# Mutations in an antibody Fv modelled against KhpA

The binder covered a surface of the RNA-binding protein KhpA, from Candidatus Chisholmbacteria, that spanned two helices, the loop between them and a nearby strand. Hydrophobic side chains lay there among basic and polar ones. All structures and binding outcomes were estimated by computation, and none has been measured.

Target sequence: MKPLLEHLLKSIADHPDAVTVSEQQDSTGTVVLNASVHPEDMGRVIGKQGRIINAIRTLVKVKALKAGQRVLINLNEPQKSPTESSQDSPPEPPQPPTPNPDHPPKS

Starting Fv, numbered sequentially along each chain: VH: EVQLQQSGAELVKPGSSVKISCKTSGDDDDEYFFNWVKQSHGKSLEWIGNILPFDGETRYNQKFKGKATLTVDKSSSTAYIQLNSLTSEDSAVYYCARSLGININGGLYFNLYWGQGTTLTVSS VL: DIVMTQSPASLSASVGDTVTITCRASEFIGYGFTWYQQKQGGSPQLLVYARYYLDDAVPSRFSGSGSGTQFSLKINRLQPEDFGTYYCQHSYKSPPAFGGGTKLEIK

Predicted structure:
Amino acid sequence: MKPLLEHLLKSIADHPDAVTVSEQQDSTGTVVLNASVHPEDMGRVIGKQGRIINAIRTLVKVKALKAGQRVLINLNEPQKSPTESSQDSPPEPPQPPTPNPDHPPKS
Amino acid sequence: EVQLQQSGAELVKPGSSVKISCKTSGDDDDEYFFNWVKQSHGKSLEWIGNILPFDGETRYNQKFKGKATLTVDKSSSTAYIQLNSLTSEDSAVYYCARSLGININGGLYFNLYWGQGTTLTVSS
Amino acid sequence: DIVMTQSPASLSASVGDTVTITCRASEFIGYGFTWYQQKQGGSPQLLVYARYYLDDAVPSRFSGSGSGTQFSLKINRLQPEDFGTYYCQHSYKSPPAFGGGTKLEIK
Repeated sequence: MKPLLEHLLKSIADHPDAVTVSEQQDSTGTVVLNASVHPEDMGRVIGKQGRIINAIRTLVKVKALKAGQRVLINLNEPQKSPTESSQDSPPEPPQPPTPNPDHPPKS
Repeated sequence: EVQLQQSGAELVKPGSSVKISCKTSGDDDDEYFFNWVKQSHGKSLEWIGNILPFDGETRYNQKFKGKATLTVDKSSSTAYIQLNSLTSEDSAVYYCARSLGININGGLYFNLYWGQGTTLTVSS
Repeated sequence: DIVMTQSPASLSASVGDTVTITCRASEFIGYGFTWYQQKQGGSPQLLVYARYYLDDAVPSRFSGSGSGTQFSLKINRLQPEDFGTYYCQHSYKSPPAFGGGTKLEIK
């Protein structure tokens, strides 16, 4: 499942080298795939009304069913850029980028 | 085409409870989230929480814990929100909405389909 | 919690005008940014997802822009059907939050 998802994302992305997929299993035995793509590829991967990412989910789900497994796909924000941070205060010194330290949103 | 049909308007007294339903017609999509959103009279929208029919897992806005309970009946593609200990501050329009079956930022990405809304009036 | 500050709260414009509505996030929110349109008496409807992408049947006279914490929705050649209330939303972390809305009224 992870190799299929990774292949599909890399095939669509303009930045295939930024594609990462990690796999873990939750307490119910569901396979959780955590994917990240380059920020410029998010719109392409999602597609209008989510049609592209939903098609990818459907294909990965078929492969999971062949293996007798359930799968959930997380598409995470790829990274927080310091230059794109919420720092709109012009006179402040540069600060290290700090993503919200206590809140990975998770399913 | 997917459509969401919510139960009708409710007029209730303070201290009571109400259960609002949201039925999906068309698709078999137990991997799409049901989201619930409150719109107080003429004001902004507040996310209450969501439920994934696939595994029944719920997430709540902390503000609504203890106020709202989300459930789903997978066989009928129907989600429910129960609101307890009602006060006049609970008077609002309540929307259900379906979001992607992919967890984009924990399933919070955007809502593809919205119900028509259910008006709740809590009045003595 | 991330706060979305939308401006202006209300806006009067004529058919044919070009208008711009802005939304500021209290911290970085990445691509998890959405615009909804709510017409009088209706429910919110998806307008723009992932900052820039128009939902199906949304006319190209709508455009989304922005990054980091500052986002805009531009409506060119305003039509009678464009009047209503516009909401921004972040979905970067839980809880997702909406802006206060911009009511677009006919002049």

In the starting model, heavy Glu31 formed salt bridges with target Arg57 and Lys61, and light Asp56 paired with target Arg51. The heavy CDR3 loop reached target Ile46, Ile53, Leu72 and Asn74, while light Tyr49 lay along target Ile46, Gly47 and Lys48. Each variant was built on the parent, the best design at that point, and compared with it.

## Heavy L52R + N103S + Y109N

The predicted interaction with the target benefited from heavy L52R + N103S + Y109N. In CDR3, heavy Asn103 had hydrogen-bonded to target Asn74. Ser103 stayed against that residue and formed a backbone-to-backbone hydrogen bond with target Leu75, as in the edge of a β-sheet. Heavy Asn109 gave up the tyrosine's contact with target Ile46, and heavy Arg52 in CDR2 only grazed target Leu72.

As the binder shifted, heavy Asp29 gained a salt bridge with target Arg57, and heavy Glu31 and Phe54 met target Leu72. Backbone pairing may have contributed, but no mutation could be credited alone. This variant became the parent.

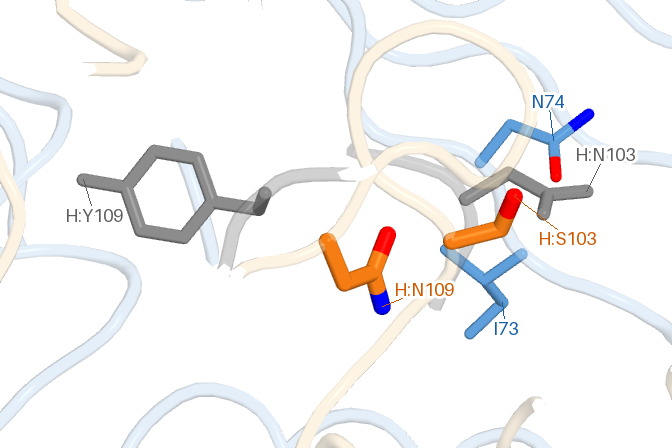
Heavy N103S + Y109N near target Ile73 and Asn74, with the old binder laid onto the new pose; old side chains are gray, new ones orange and target residues blue. These views use one predicted model apiece and draw its polar contacts as dashes; only those that persist from model to model count as bonds in the text.

## Heavy G101Q + N105K

Heavy G101Q + N105K seemed to hurt predicted binding. Heavy Asn105 had paired its backbone with target Leu75 and hydrogen-bonded to target Glu77. Lys105 held no steady contact, although its charge might have suited the glutamate. Heavy Gln101 also lost the glycine's faint contact with target Asn54 and Arg57. The longer side chains may have disturbed CDR3, and the parent was retained.

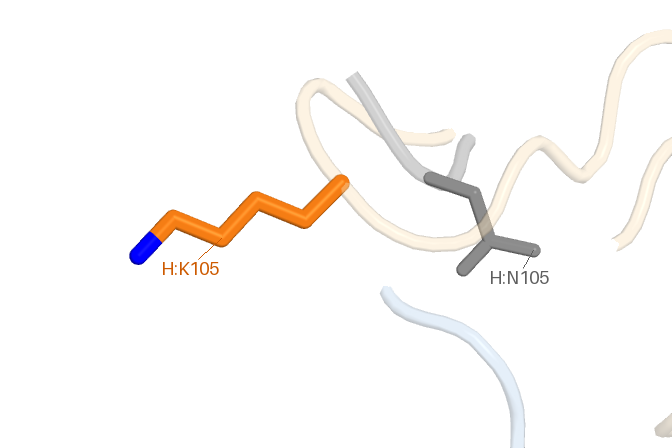
Heavy N105K, with the old binder laid onto the new pose and no target residue near enough to draw.

## Heavy R52K + G101K + light Y53W

With heavy R52K + G101K + light Y53W, the binder was expected to grip more loosely than the parent. Heavy Lys52 lost the marginal contact with target Leu72, and heavy Lys101 made a backbone hydrogen bond to target Arg57. Light Trp53 in CDR2 extended the tyrosine's contact with target Gly43 to Arg44.

CDR3 gained some contacts in the shifted pose, but the heavy Asp29 salt bridge disappeared, as did the packing of heavy Glu31 and Phe54 against target Leu72. Those losses may have outweighed the gains, and the mutations were dropped.

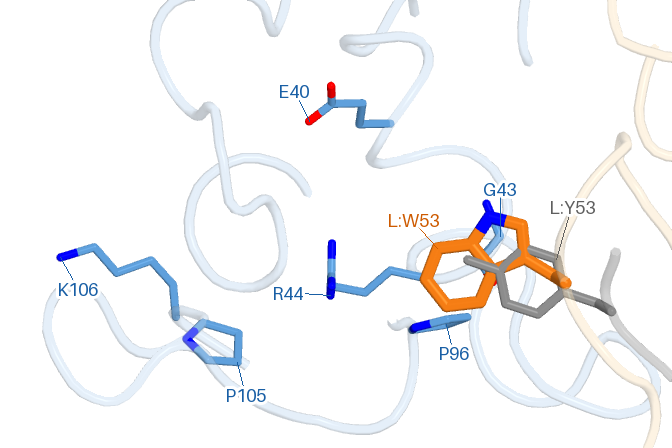
Light Y53W with nearby target residues, including Glu40, Gly43 and Arg44.

## Heavy D55P + I102P

Computed binding after heavy D55P + I102P was about unchanged. Heavy Ile102 had rested against target Ile53, Arg57 and Leu75, and Pro102 exchanged the last of these for Ile73. In CDR2, heavy Pro55 lost the aspartate's slight contact with target Leu72, and heavy Phe54 also left that residue. Proline apparently preserved enough nonpolar contact at position 102, but the parent stayed in place.

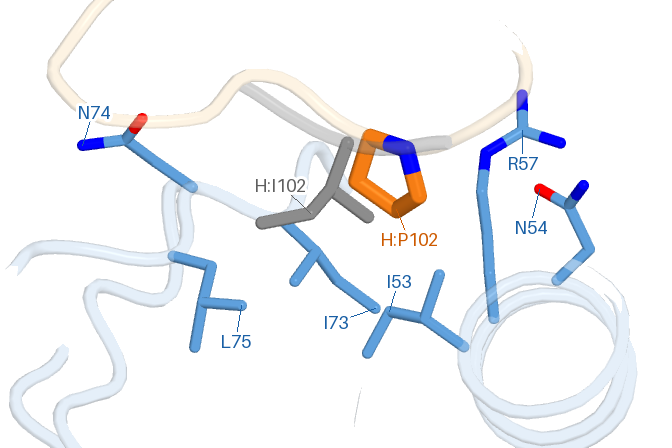
Heavy I102P among target Ile53, Asn54, Arg57 and Ile73 to Leu75.

## Heavy L100D

The modelled interaction suffered greatly from heavy L100D. The leucine had only brushed target Gln49, and the variant could not be placed reliably on the target. So small a contact did not explain the loss, although a charge here might have unsettled CDR3. Leucine was kept.

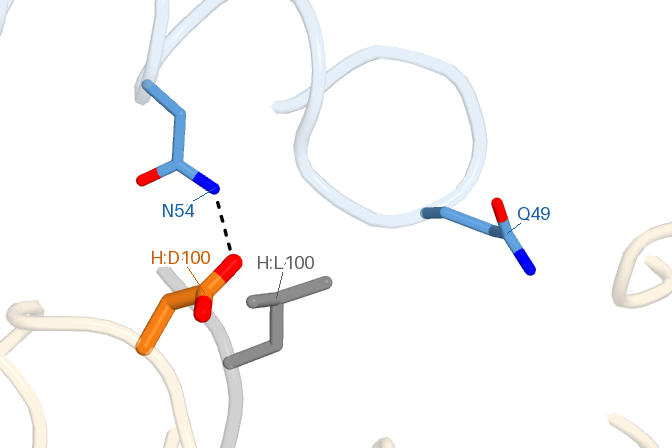
Heavy L100D with target Gln49 and Asn54.

## Heavy Y32H

Heavy Y32H appeared to weaken predicted binding. The CDR1 tyrosine had no steady target contact in the parent, whereas histidine hydrogen-bonded to target Asn54. However, the binder moved, heavy Asp29 lost its salt bridge, and heavy Ser103 and Asn105 lost their backbone pairing with target Leu75. The new bond probably could not compensate, and the mutation was discarded.

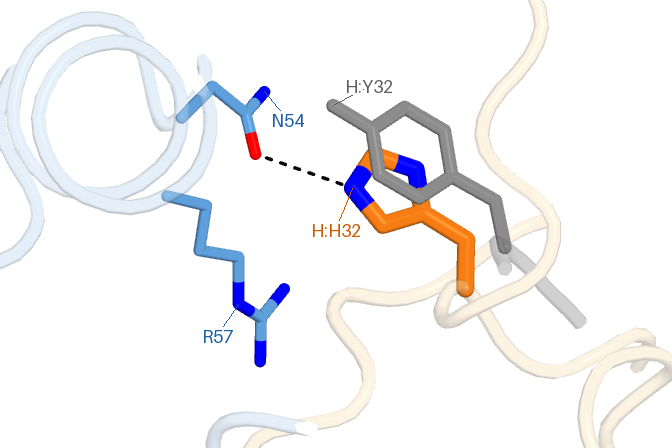
Heavy Y32H beside target Asn54 and Arg57.

## Heavy L108F + light Y49R

Once heavy L108F + light Y49R were made, the predicted grip was tighter than the parent's. Light Tyr49, a framework residue, had lain against target Lys48 and hydrogen-bonded to its backbone. Arg49 instead formed a salt bridge with target Glu77, an acidic residue just beyond the strand. Neither side chain at heavy 108 had a steady target contact.

In the adjusted pose, light Tyr52 reached target Met42, heavy Ile104 met target Glu77, and light Phe28 moved from target Lys80 to Gln79. The charge pair was a plausible cause, though this variant did not isolate it. Both mutations were carried forward.

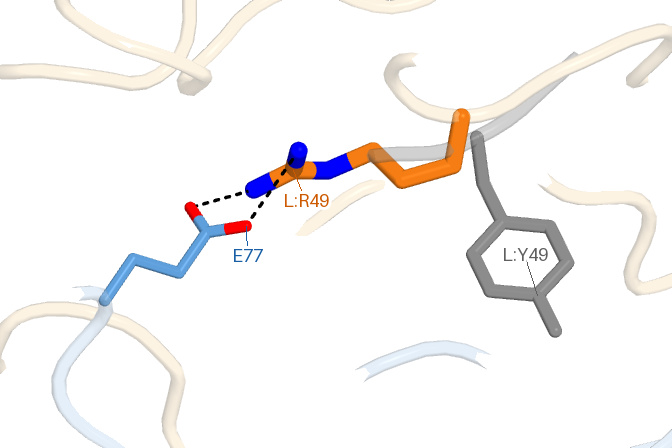
Light Y49R and target Glu77, with the old binder laid onto the new pose.

## Heavy F110R

Predicted binding after heavy F110R was sharply reduced. The CDR3 phenylalanine had lightly touched target Ile46, while arginine made no steady contact and the binder adopted a different pose. A charge may have been poorly tolerated beside this hydrophobic residue, or the ring may have supported the loop. The parent was unchanged.

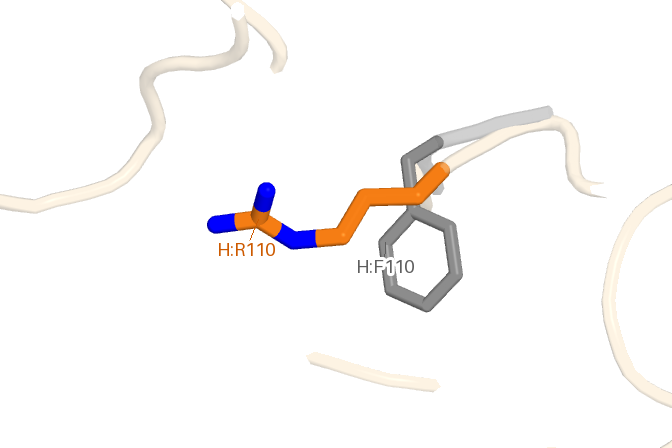
Heavy F110R, with the old binder laid onto the new pose and no target residue within drawing range.

## Heavy I102F

The computed interaction benefited from heavy I102F. Isoleucine had contacted target Ile53, Arg57 and Leu75, whereas phenylalanine sat among Ile46, Ile53, Ile73 and Leu75. The larger ring probably filled this hydrophobic patch between helices and strand more completely.

Heavy Phe110 also settled against target Ile46, heavy Asn105 gained a backbone hydrogen bond to target Asn74, and light Tyr31 reached target Gln79. Some CDR3 contacts with target Asn74 and Glu77 were lost. This variant became the parent.

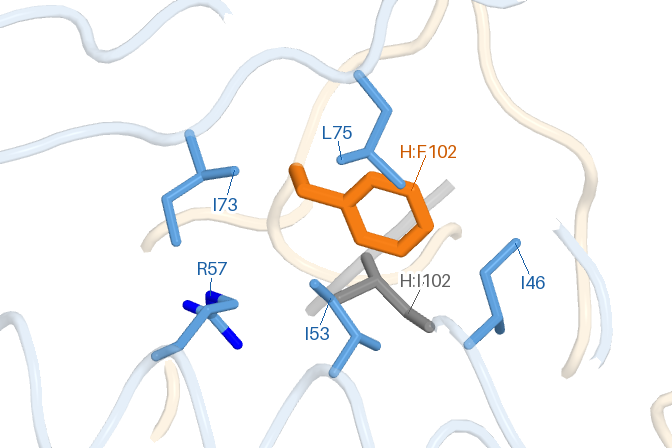
Heavy I102F among target Ile46, Ile53, Arg57, Ile73 and Leu75.

## Heavy N105L + G106F + F110L

Heavy N105L + G106F + F110L seemed to hurt predicted binding severely. Heavy Asn105 had hydrogen-bonded to target Asn74, Leu75 and Glu77, but leucine only skimmed that region. Heavy Phe106 lost the glycine's backbone bond to target Asn74, and heavy Leu110 scarcely reached target Ile46.

Heavy Ser103 also lost its pairing with target Ile73, while light Tyr92 replaced Tyr31 against target Gln79. Together, the mutations apparently loosened CDR3 from the strand, and none was kept.

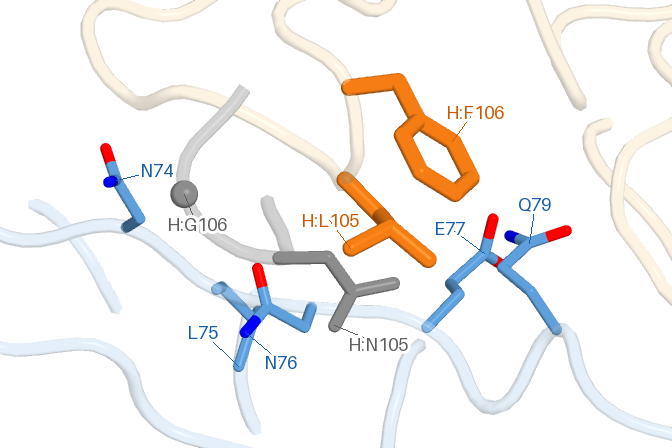
Heavy N105L + G106F alongside target Asn74 to Glu77 and Gln79.

## Light R49Y

With light R49Y, the binder was expected to grip far more loosely. The restored tyrosine lay against target Ile46 but gave up the salt bridge with Glu77. Heavy Ile104 left target Met42, and heavy Asn105 lost its bonds to target Asn74 and Leu75. New contacts with target Thr30 and Glu77 evidently did not compensate. This single reversion isolated the value of arginine in this parent, so it was retained.

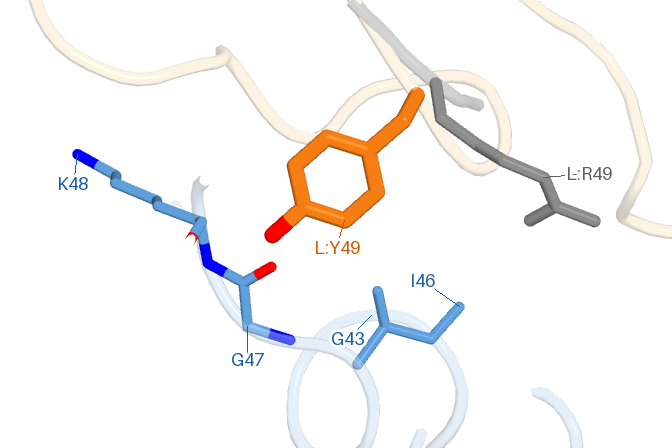
Light R49Y near target Gly43 and Ile46 to Lys48, with the old binder laid onto the new pose.

## Light Y52K

Modelled binding after light Y52K was much reduced. The CDR2 tyrosine had covered target Met42, Gly43 and Ile46, a nonpolar helical surface suited to a flat ring. Lysine found no steady contact. Despite gains elsewhere, heavy Ile104 left target Met42, and heavy Asn105 and Gly106 lost their bonds to target Asn74. The ring probably helped to position the binder, and it was kept.

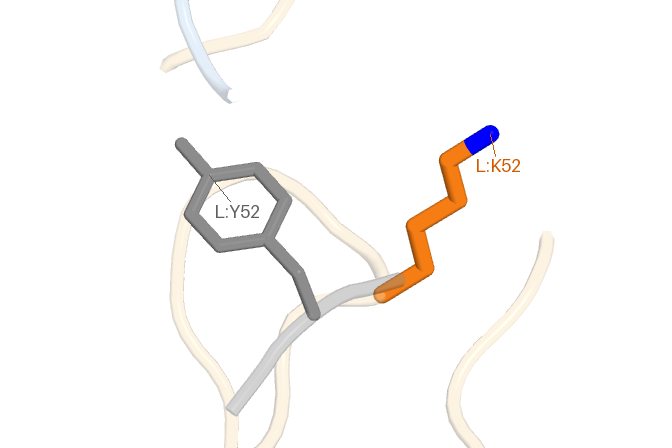
Light Y52K, with the old binder laid onto the new pose and no target residue close enough to show.

## Light R49Y + P95E

The predicted interaction suffered badly with light R49Y + P95E. The salt bridge to target Glu77 was lost, and light Tyr49 made no steady contact. Light 95 in CDR3 had none as either proline or glutamate. Light Phe28 and Tyr31 left target Gln79, and heavy Ile104 left target Met42. Removing the arginine could account for the result, and the parent was retained.

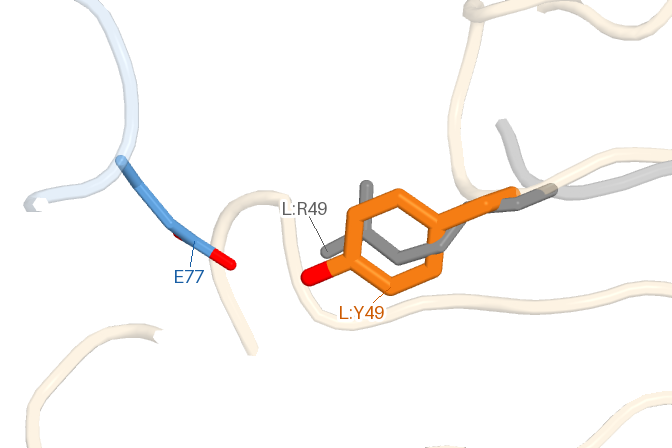
Light R49Y with target Glu77.

## Light R49Y + S94G

Light R49Y + S94G appeared very harmful to computed binding. Light Tyr49 lay along target Ile46 to Lys48 and hydrogen-bonded to the loop backbone, much as at the start. Light 94 had no steady contact before or after. The Glu77 salt bridge was again lost, along with backbone bonds from heavy Gly101 to target Arg57 and heavy Ser103 to target Ile73. Even a well-engaged tyrosine seemed unable to replace arginine, and the variant was dropped.

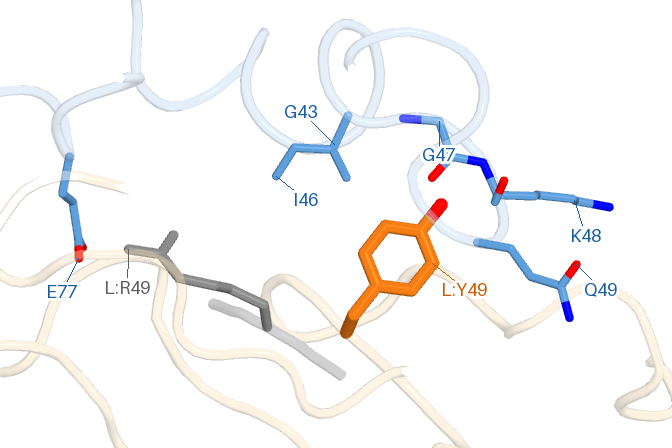
Light R49Y with target Gly43, Ile46 to Gln49 and Glu77.

## Heavy N105Y

Once heavy N105Y was made, the predicted grip was far looser than the parent's. Tyr105 hydrogen-bonded to target Asn76 and Glu77 but lost the asparagine's backbone bonds to target Asn74 and Leu75. Like lysine and leucine, tyrosine may have been unable to hold the loop in the shape needed for strand pairing. Asparagine was kept.

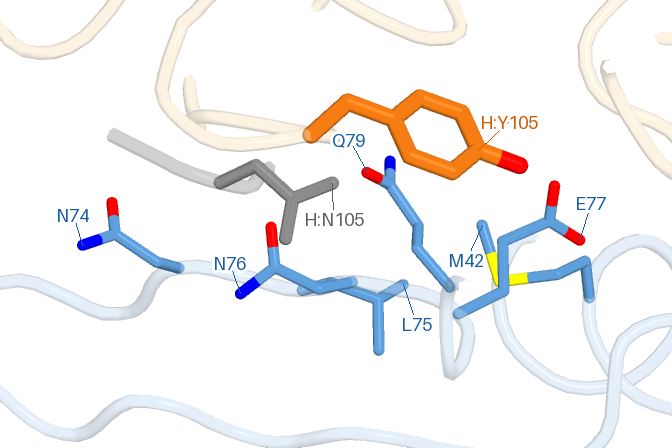
Heavy N105Y near target Met42, Asn74 to Glu77 and Gln79.

## The final design and the target's preferences

The best design carried heavy L52R + I102F + N103S + L108F + Y109N and light Y49R. It was predicted to bind far better than the starting Fv, with a confidently modelled interface.

Final sequence: VH: EVQLQQSGAELVKPGSSVKISCKTSGDDDDEYFFNWVKQSHGKSLEWIGNIRPFDGETRYNQKFKGKATLTVDKSSSTAYIQLNSLTSEDSAVYYCARSLGFSINGGFNFNLYWGQGTTLTVSS VL: DIVMTQSPASLSASVGDTVTITCRASEFIGYGFTWYQQKQGGSPQLLVRARYYLDDAVPSRFSGSGSGTQFSLKINRLQPEDFGTYYCQHSYKSPPAFGGGTKLEIK

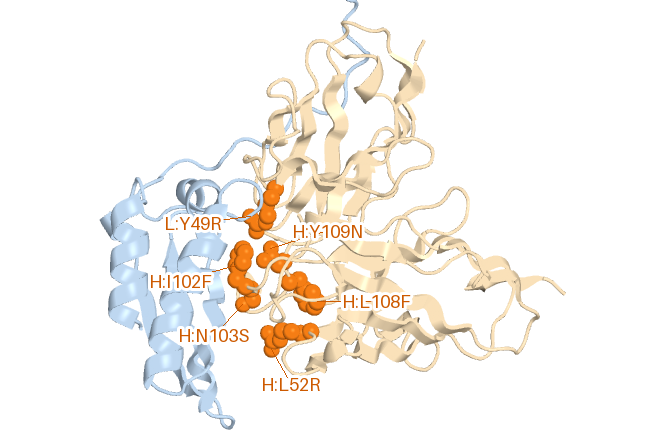
The whole final complex, with the target pale blue, the binder pale orange and side chains that differ from the start as orange spheres.

The predictions favored a heavy CDR3 that paired its backbone with target Ile73 to Leu75, using the compact residues Ser103, Asn105 and Gly106. They favored aromatic rings on the hydrophobic surfaces, with heavy Phe102 among target Ile46, Ile53, Ile73 and Leu75, heavy Phe110 beside Ile46, and light Tyr52 over Met42 and Gly43.

Complementary charges surrounded this core. Light Arg49 opposite target Glu77 was the best supported. Heavy Asp29 and Glu31 met the basic patch at target Arg57 and Lys61, and light Asp56 met target Arg51, though these residues were never mutated. Light framework contacts with the target's proline-rich tail were also untested, and are less certain because such tails are often flexible.

The predictions argued against charged replacements at heavy 100, heavy 110 and light 52, against tyrosine at light 49, and against bulkier residues at heavy 105. New contacts generally did not pay when they came at the cost of strand pairing or an established salt bridge.